The target is a HEAT repeat domain-containing protein from an Acidobacteriota bacterium. Its site is mostly helical, with aromatic side chains lying among many acidic ones and loops supplying the rest.

Target sequence: MVCCSGKQKLGRSQRPLLLWGIDNPRAVPLIVNFHSHPSPEVRFDVAFALGCFPNETLSVATLLHLMQDTDEEIRDWATFGLGVLGNNDSPEIRDALVRRISDSDEDVREEAMVGLGKRKDRRVLSVLLAALEQPTVTDRVIEGAYMMLDMQNEREGWKGADYAAALRERFSL

The binder is a nanobody with this starting sequence: QVQLQESGGGLVQAGGSLRLSCAASGSNISSSEAGWYRQAPGKQREFVAISRRKTLKYAGSVKGRFTISRDNAKNTVYLQMNSLEPEDTAVYYCNVIGFVRGYWGQGTQVTVSA

The two are predicted to dock like this:
Amino acid sequence: MVCCSGKQKLGRSQRPLLLWGIDNPRAVPLIVNFHSHPSPEVRFDVAFALGCFPNETLSVATLLHLMQDTDEEIRDWATFGLGVLGNNDSPEIRDALVRRISDSDEDVREEAMVGLGKRKDRRVLSVLLAALEQPTVTDRVIEGAYMMLDMQNEREGWKGADYAAALRERFSL
Amino acid sequence: QVQLQESGGGLVQAGGSLRLSCAASGSNISSSEAGWYRQAPGKQREFVAISRRKTLKYAGSVKGRFTISRDNAKNTVYLQMNSLEPEDTAVYYCNVIGFVRGYWGQGTQVTVSA
């Protein structure tokens, strides 16, 4: 989701996003006030809207909090916004992503794998390999491997096992 | 690389319905964020609907009238538009966030006459 608009490519590690009616980062301080609202619908809207401004300091802090929400959909969108859409990298962000690779929700685990792959954090390797070696492998797990391998283009015909073999070779596993 | 082909636009009278389709090729988009945006003449492109995993989100102006859905077997995202109004007149664009970058369709014109 590109919060500012346009069709410009953001490079291999970026995703173009479009602003959902919000094109001014001055909205972020107002949005974050609702991060602890008792309604999961409101907290979800916070996580979703902050994905439009994933690199703002308040967005990062708030999304880190929402990654621990009791609601798995909120955790999923917060992990996606901070880990995948956002470009900030810090030990705190990496540690938060590592905590989510064992989340009870599969969607949260997968987004955390992508976020750690994007940051080249080796702590993802065992979980990522296990997921890649399953009979069915989601696009998100493949993206995690793609990011961890620092690839430039998708490899035509590659399946989970091919990515797993490449990871094992690259990291001497 | 993902290629997106939109279809289903056209001319319809107010109160009518249309279904837009966005067929993806080159990559499976079932886990990708996909959505619909629109641009009316003289206005900025605006969000309409988004689908990611089990989450659906709509702009307030279309909630209750429009429905985003997917057919993963056909690698296709849909926008069912009901109770159309002249204010819904716009070029509608499909967007998918893929591995490397986001992708846009070419747009399909929807025109709602009074």
């Amino acid at each position: 989701m590109v919060c500012c608009s346009g069709k410009q490519k953001l490079g291999r590690s970026q995703r173009p996003l479009l602003l959902w009616g919000i094109d001014n980062p001055r909205a972020v301080p107002l949005i974050v006030n609702f991060h602890s609202h008792p309604s999961p619908e409101v907290r979800f809207d916070v996580a979703f809207a902050l994905g439009c401004f994933p690199n703002e300091t308040l967005s990062v802090a708030t999304l880190l909090h929402l990654m621990q929400d009791t609601d798995e959909e909120i955790r999923d969108w917060a992990t996606f916004g901070l880990g995948v859409l956002g470009n900030n990298d810090s030990p705190e962000i990496r540690d938060a992503l590592v905590r989510r690779i064992s989340d009870s929700d599969e969607d949260v685990r997968e987004e955390a794998m992508v976020g750690l792959g994007k940051r080249k954090d080796r702590r993802v390797l065992s979980v990522l390999l296990a997921a890649l070696e399953q009979p069915t492998v989601t696009d998100r797990v493949i993206e995690g491997a793609y990011m961890m391998l620092d690839m430039q283009n998708e490899r035509e015909g590659w399946k989970g096992a091919d990515y797993a073999a490449a990871l094992r070779e690259r990291f001497s596993l | 690389q993902v290629q997106l082909q939109e279809s289903g636009g056209g001319l319809v009278q107010a109160g009518g319905s249309l279904r837009l389709s966005c067929a993806a090729s080159g990559s499976n988009i079932s886990s990708s964020e996909a959505g619909w945006y629109r641009q009316a003449p003289g206005k900025q492109r605006e969000f309409v609907a988004i689908s990611r995993r089990k989450t659906l989100k709509y702009a307030g102006s279309v909630k209750g009238r429009f429905t985003i859905s997917r057919d993963n077997a056909k690698n296709t995202v849909y926008l069912q538009m009901n109770s159309l109004e002249p204010e819904d007149t716009a070029v509608y664009y499909c967007n998918v966030i893929g591995f490397v970058r986001g992708y846009w369709g070419q747009g399909t014109q929807v025109t709602v006459s009074a």

Residues are numbered sequentially along each chain, not by an antibody scheme. All structures and binding outcomes here come from computation, and none has been measured. Each mutant is made from, and compared with, the best design so far, called the reference.

In the binder's CDR2, R53 forms salt bridges with target D76, D107, E110 and E111, but also lies near the positive R140. What does R53H do?

The edit is expected to help, and it is carried forward. H53 hydrogen-bonds to target D76 and rests against D107 and E111. A compact, mostly neutral ring may suit this spot because it still engages the acids while avoiding repulsion from R140.

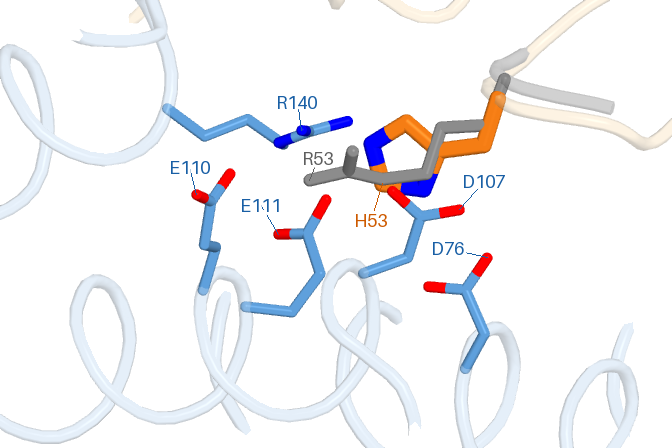
R53H beside target D76, D107, E110, E111 and R140, with the old side chain gray, the new one orange and target residues blue. The close-ups each come from a single predicted structure, whose polar contacts are dashed; the discussion ignores those that don't recur across predictions.

Binder I50 touches target F48, binder R52 pairs with D76 and E111 while lying against W77 and F80, and F99 in CDR3 contacts target E143, Y146 and E154. How do I50Y, R52Y and F99K fare together?

The mutant is predicted to bind far worse and is dropped. It has no reliable modelled placement, so its contacts are unknown. Added bulk, lost salt bridges or the missing ring at position 99 could each contribute.

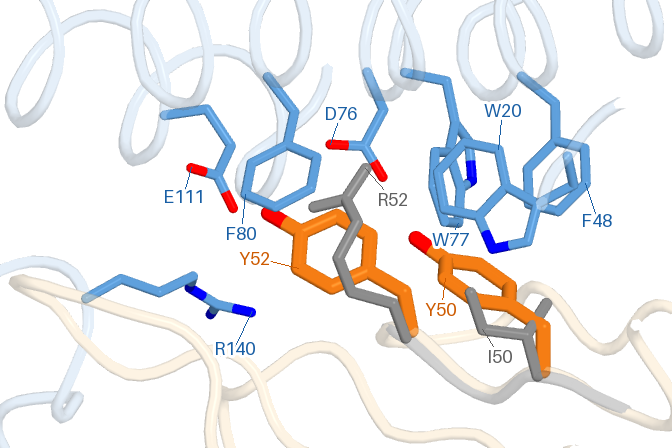
R52Y and I50Y laid onto the reference pose, near target F48, D76, W77, F80 and E111.

Binder H53 hydrogen-bonds to target D76 and touches D107 and E111. What follows from exchanging its ring for another with H53Y?

The predicted effect is strongly negative, and H53 stays. No dependable complex emerges. Tyrosine's larger, rigid ring may not fit among these acids, where histidine is compact and arginine can bend.

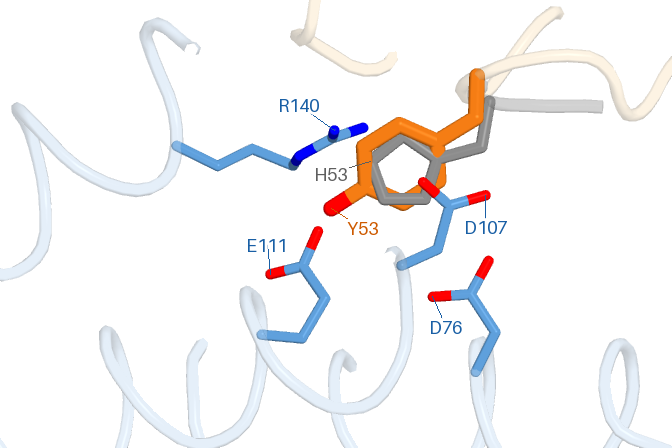
H53Y laid onto the reference pose, with target D76, D107, E111 and R140.

T55 in CDR2 lies against target F44 and W77 and hydrogen-bonds to E73 and W77. How does T55F compare?

It is a poorer predicted binder, so T55 is kept. F55 touches target F44, F48 and W77, but the hydrogen bonds are gone, and the binder shifts so that its R52 approaches the like-charged target R12. The added aromatic contact apparently does not repay these costs.

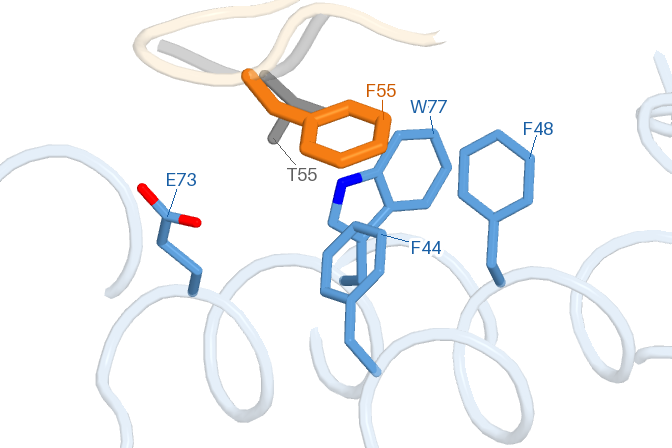
T55F among target F44, F48, E73 and W77.

The ring of binder F99 rests on target E143, Y146 and E154. What happens with F99N alone?

This edit is expected to hurt greatly and is not kept. The binder's position becomes uncertain. A small amide probably cannot replace the broad surface that phenylalanine offers the target's tyrosine and the carbon stems of its glutamates.

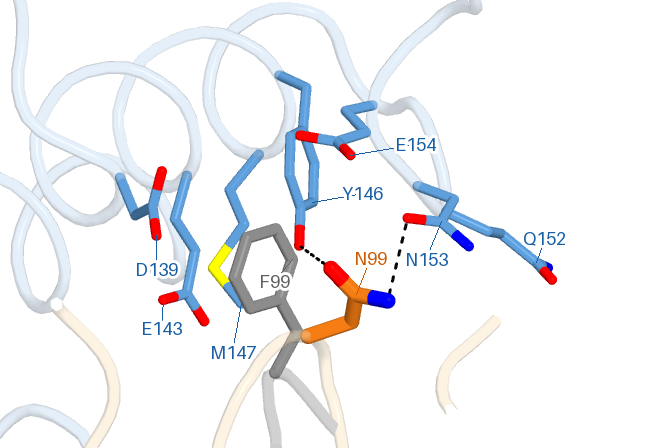
F99N with target residues including E143, Y146, M147 and E154.

Binder R52 makes salt bridges to target D76 and E111 and lies along W77 and F80. What is the effect of R52L?

The mutant is a far poorer predicted binder, with no trustworthy pose, and the reference stands. Leucine could in principle suit the aromatic neighbours, but it offers the two acids no polar partner, which may explain the loss.

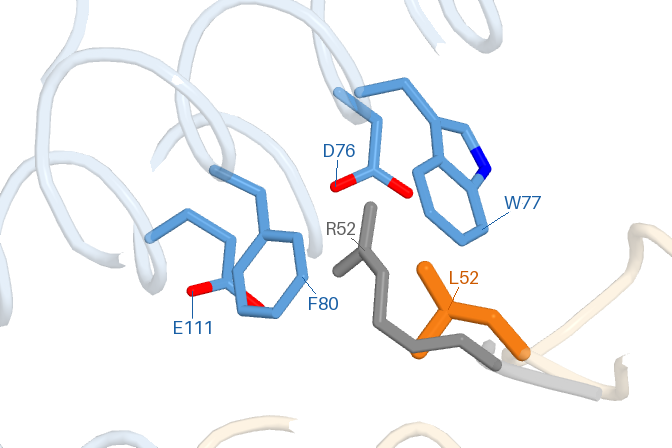
R52L laid onto the reference pose, beside target D76, W77, F80 and E111.

In CDR1, S31 touches target R140. How does the binder respond to S31E?

It is predicted to bind far worse, and the edit is discarded. A salt bridge to R140 might seem likely, but no convincing arrangement is found. One possible reason is that the target's neighbouring D139, and the acidic site as a whole, repel the added negative charge.

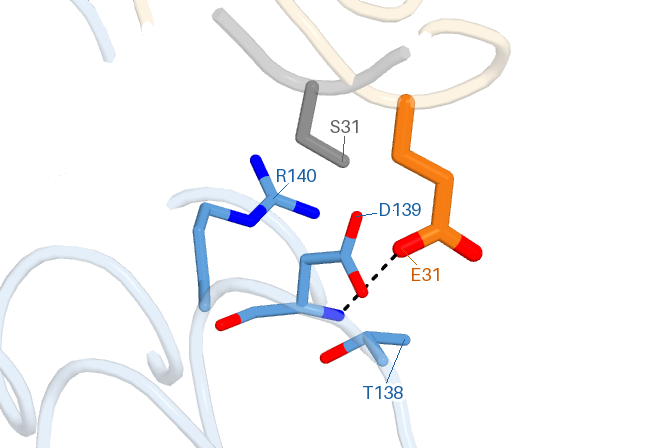
S31E next to target T138, D139 and R140.

Binder R52 still spans the target acids D76 and E111 and the rings of W77 and F80. What does R52K bring?

The predicted effect is negative, though less so than with leucine, and the reference is unchanged. K52 keeps the same salt bridges and aromatic neighbours, but the pose shifts and binder T55 loses its hydrogen bond to target E73. Charge alone seems insufficient, and a flat polar group may fit better beside these rings.

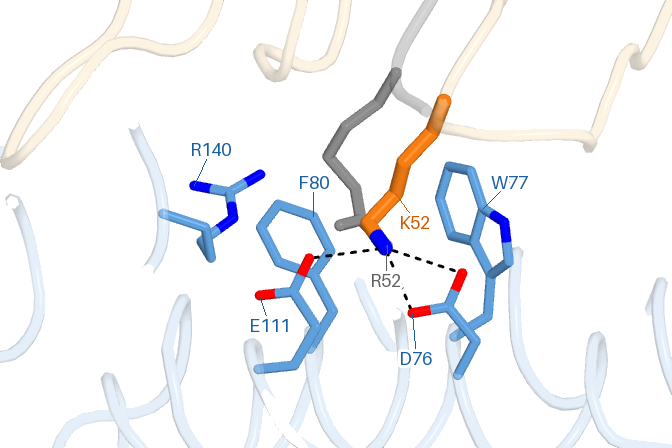
R52K with target D76, W77, F80, E111 and R140.

Binder S31 touches target R140, binder R52 contacts D76, W77, F80 and E111, and G98 in CDR3 only grazes target E143. What comes of combining S31Q, R52H and G98K?

The mutant is predicted to bind better and becomes the reference. Q31 lies against target T138 and D139 and hydrogen-bonds to the D139 backbone. H52 gives up the salt bridges but stays against target W77 and F80, while K98 forms a salt bridge with target D139. As the pose shifts, binder I50 reaches target W77 and binder T55 leaves it. The new bonds around D139 may offset those lost at position 52, but no single edit can be credited.

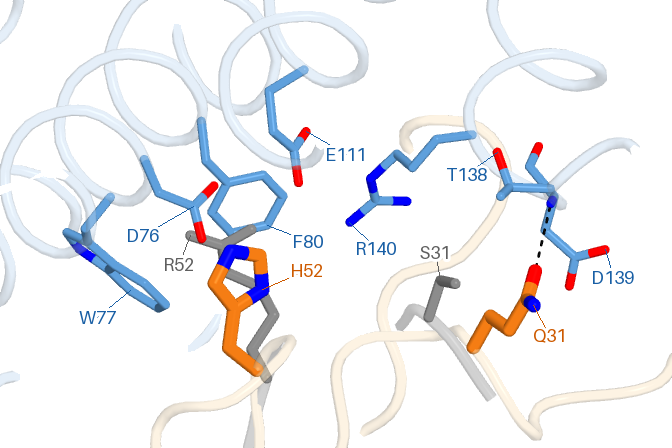
R52H and S31Q with target D76, W77, F80, E111, T138, D139 and R140.

V100 in CDR3 now touches target V84, K118, E143 and M147, and its backbone hydrogen-bonds to E143. Where does V100A leave the design?

It is a far better predicted binder, and the edit is carried forward. A100 touches only target K118. The binder resettles, with its Q31 gaining a hydrogen bond to the target R140 backbone, its K54 meeting E73 and its T55 returning to W77, although its H53 loses contact with E111. The smaller side chain may allow the other loops to seat better, so a residue's own contacts can be a poor guide to its value.

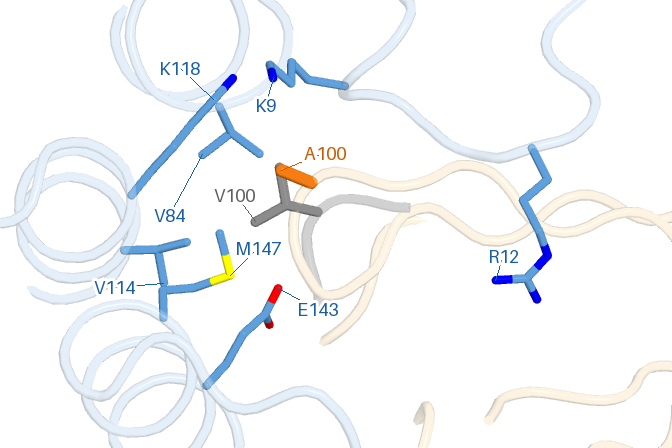
V100A with target residues including V84, K118, E143 and M147.

Binder Q31 hydrogen-bonds to the target backbone at D139 and R140, binder H52 touches F80 and bonds to E111, and binder A100 rests on K118. What do Q31N, H52Y and A100N do together?

They are expected to hurt greatly, and none is kept. Both asparagines make only glancing contact, while Y52 lies against target W77 and hydrogen-bonds to E111 and R140. The binder moves, losing hydrogen bonds from its S27 to target E154 and from its Y37 to the target V2 backbone. Shorter reach at 31 and extra bulk at 52 or 100 are all plausible causes that this mutant cannot separate.

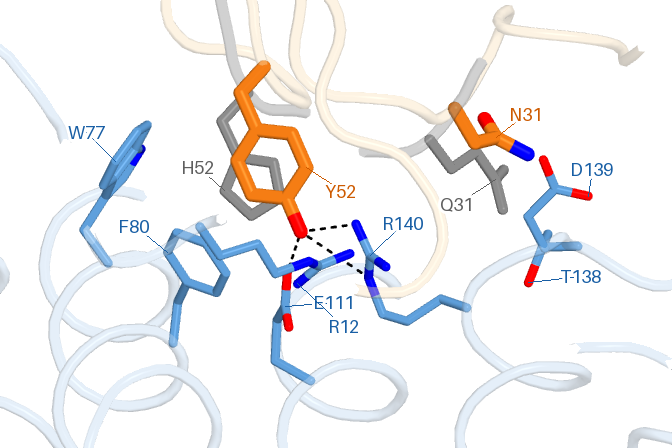
H52Y and Q31N near target W77, F80, E111, T138, D139 and R140.

E33 in CDR1 sits against target F80. How does E33S turn out?

The predicted effect is positive, and this mutant becomes the reference. S33 still touches F80. Binder H52 switches its hydrogen bond from target E111 to D76, and binder T55 regains its bond to E73 while losing contact with W77. Serine probably spares the binder the cost of holding a negative charge against a nonpolar ring in an acidic site.

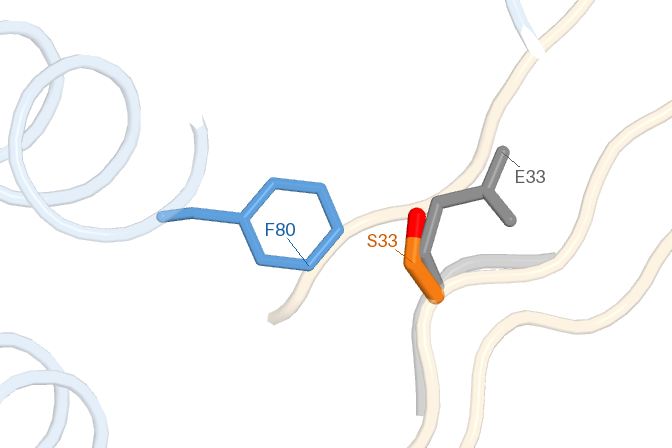
E33S beside target F80.

Binder I50 contacts target F48 and W77, binder T55 touches F44 and bonds to E73, and I97 in CDR3 lies on target F80 and L85. What is the result of I50L, T55R and I97G?

The mutant is predicted to bind far worse and is set aside. It cannot be placed on the target with any certainty. Glycine removes a hydrophobic side chain, leucine reshapes another, and arginine is much longer than threonine, so any of the three could be responsible.

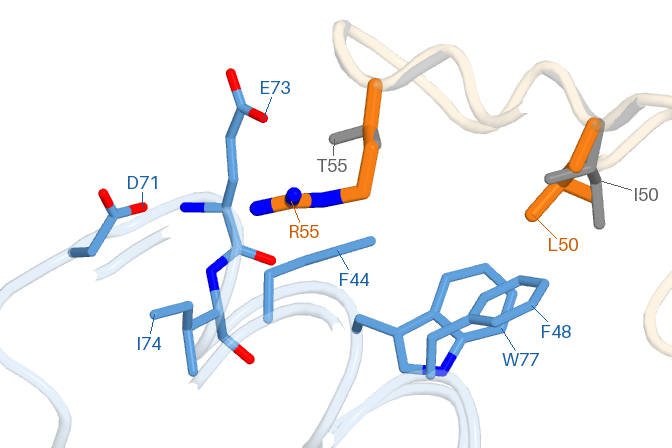
T55R and I50L laid onto the reference pose, near target F44, F48, E73 and W77.

Binder F99 lies against target E143, Y146 and E154, with a hydrogen bond from its backbone to E143. What about F99L, which is also hydrophobic?

The predicted effect is strongly negative, so F99 remains. L99 touches target E143, Y146 and M147 but loses E154 and the backbone bond. The pose shifts, and binder S27, N28 and Q31 each lose contact they had with the target. Together with F99N, this suggests that the ring's size and flat shape matter beyond hydrophobicity.

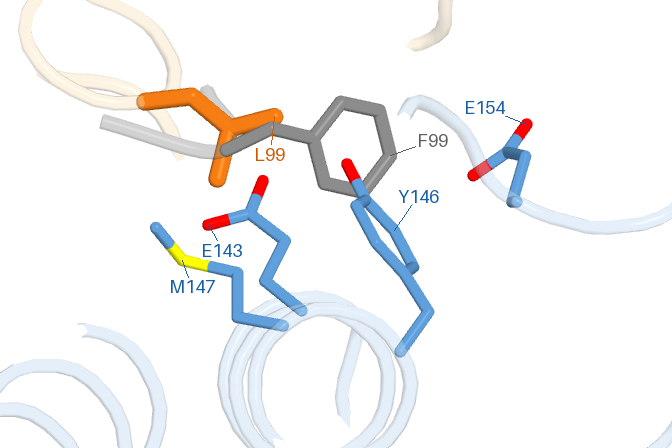
F99L with target E143, Y146, M147 and E154.

K57 in CDR2 runs along target F44 and F48 and forms a salt bridge with D45. What difference does K57V make?

The mutant is predicted to bind about as well as the reference, which is retained. In a shifted pose, V57 keeps the aromatic contacts without the salt bridge. That charge pair may add little, or valine's nonpolar surface may make up for it.

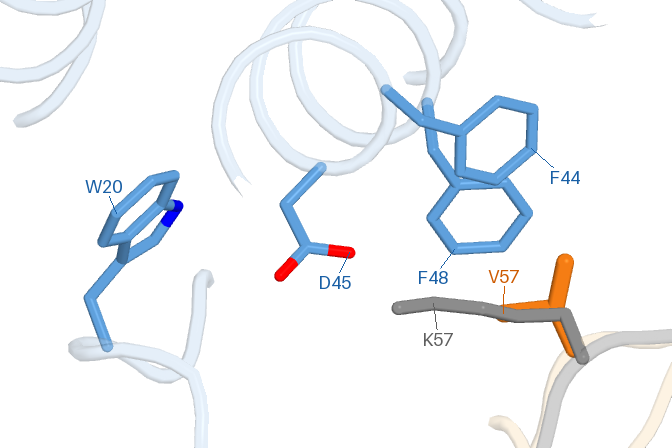
K57V beside target W20, F44, D45 and F48.

The best design overall carries S31Q, E33S, R52H, R53H, G98K and V100A. It is predicted to bind far better than the starting nanobody, and its interface is modelled with confidence.

Final sequence: QVQLQESGGGLVQAGGSLRLSCAASGSNISQSSAGWYRQAPGKQREFVAISHHKTLKYAGSVKGRFTISRDNAKNTVYLQMNSLEPEDTAVYYCNVIKFARGYWGQGTQVTVSA

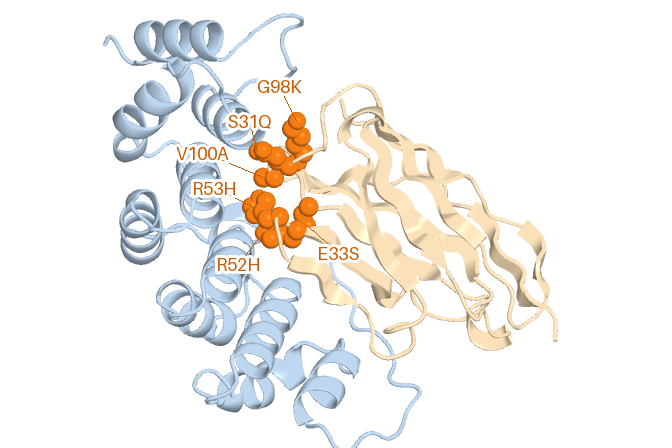
The whole final complex, with the target pale blue, the binder pale orange and side chains that differ from the start as orange spheres.

Against this target, the predictions favor a binder that covers the aromatic surface and meets the surrounding acids with well-fitted polar groups. In CDR3, they favor phenylalanine at 99 against target Y146, with a small alanine at 100. In CDR2, they favor histidine at 53 near target D76, a flat polar side chain such as histidine or arginine at 52 beside W77 and F80, and a small hydrogen-bonding residue at 55 near E73. In CDR1, small, neutral serine is preferred at 33 against target F80.

Binder Q31 and K98, which engage the target around D139, are supported only as a set with H52. Binder I50 and I97 cover nonpolar target residues in the favored design, though neither is tested alone, and position 57 accepts lysine or valine. The predictions disfavor glutamate at 31 or 33, leucine or lysine at 52, large aromatic rings at 53 or 55, and loss of the ring at 99. Acidic as the site is, they appear to reward side chains that fit more than positive charge for its own sake.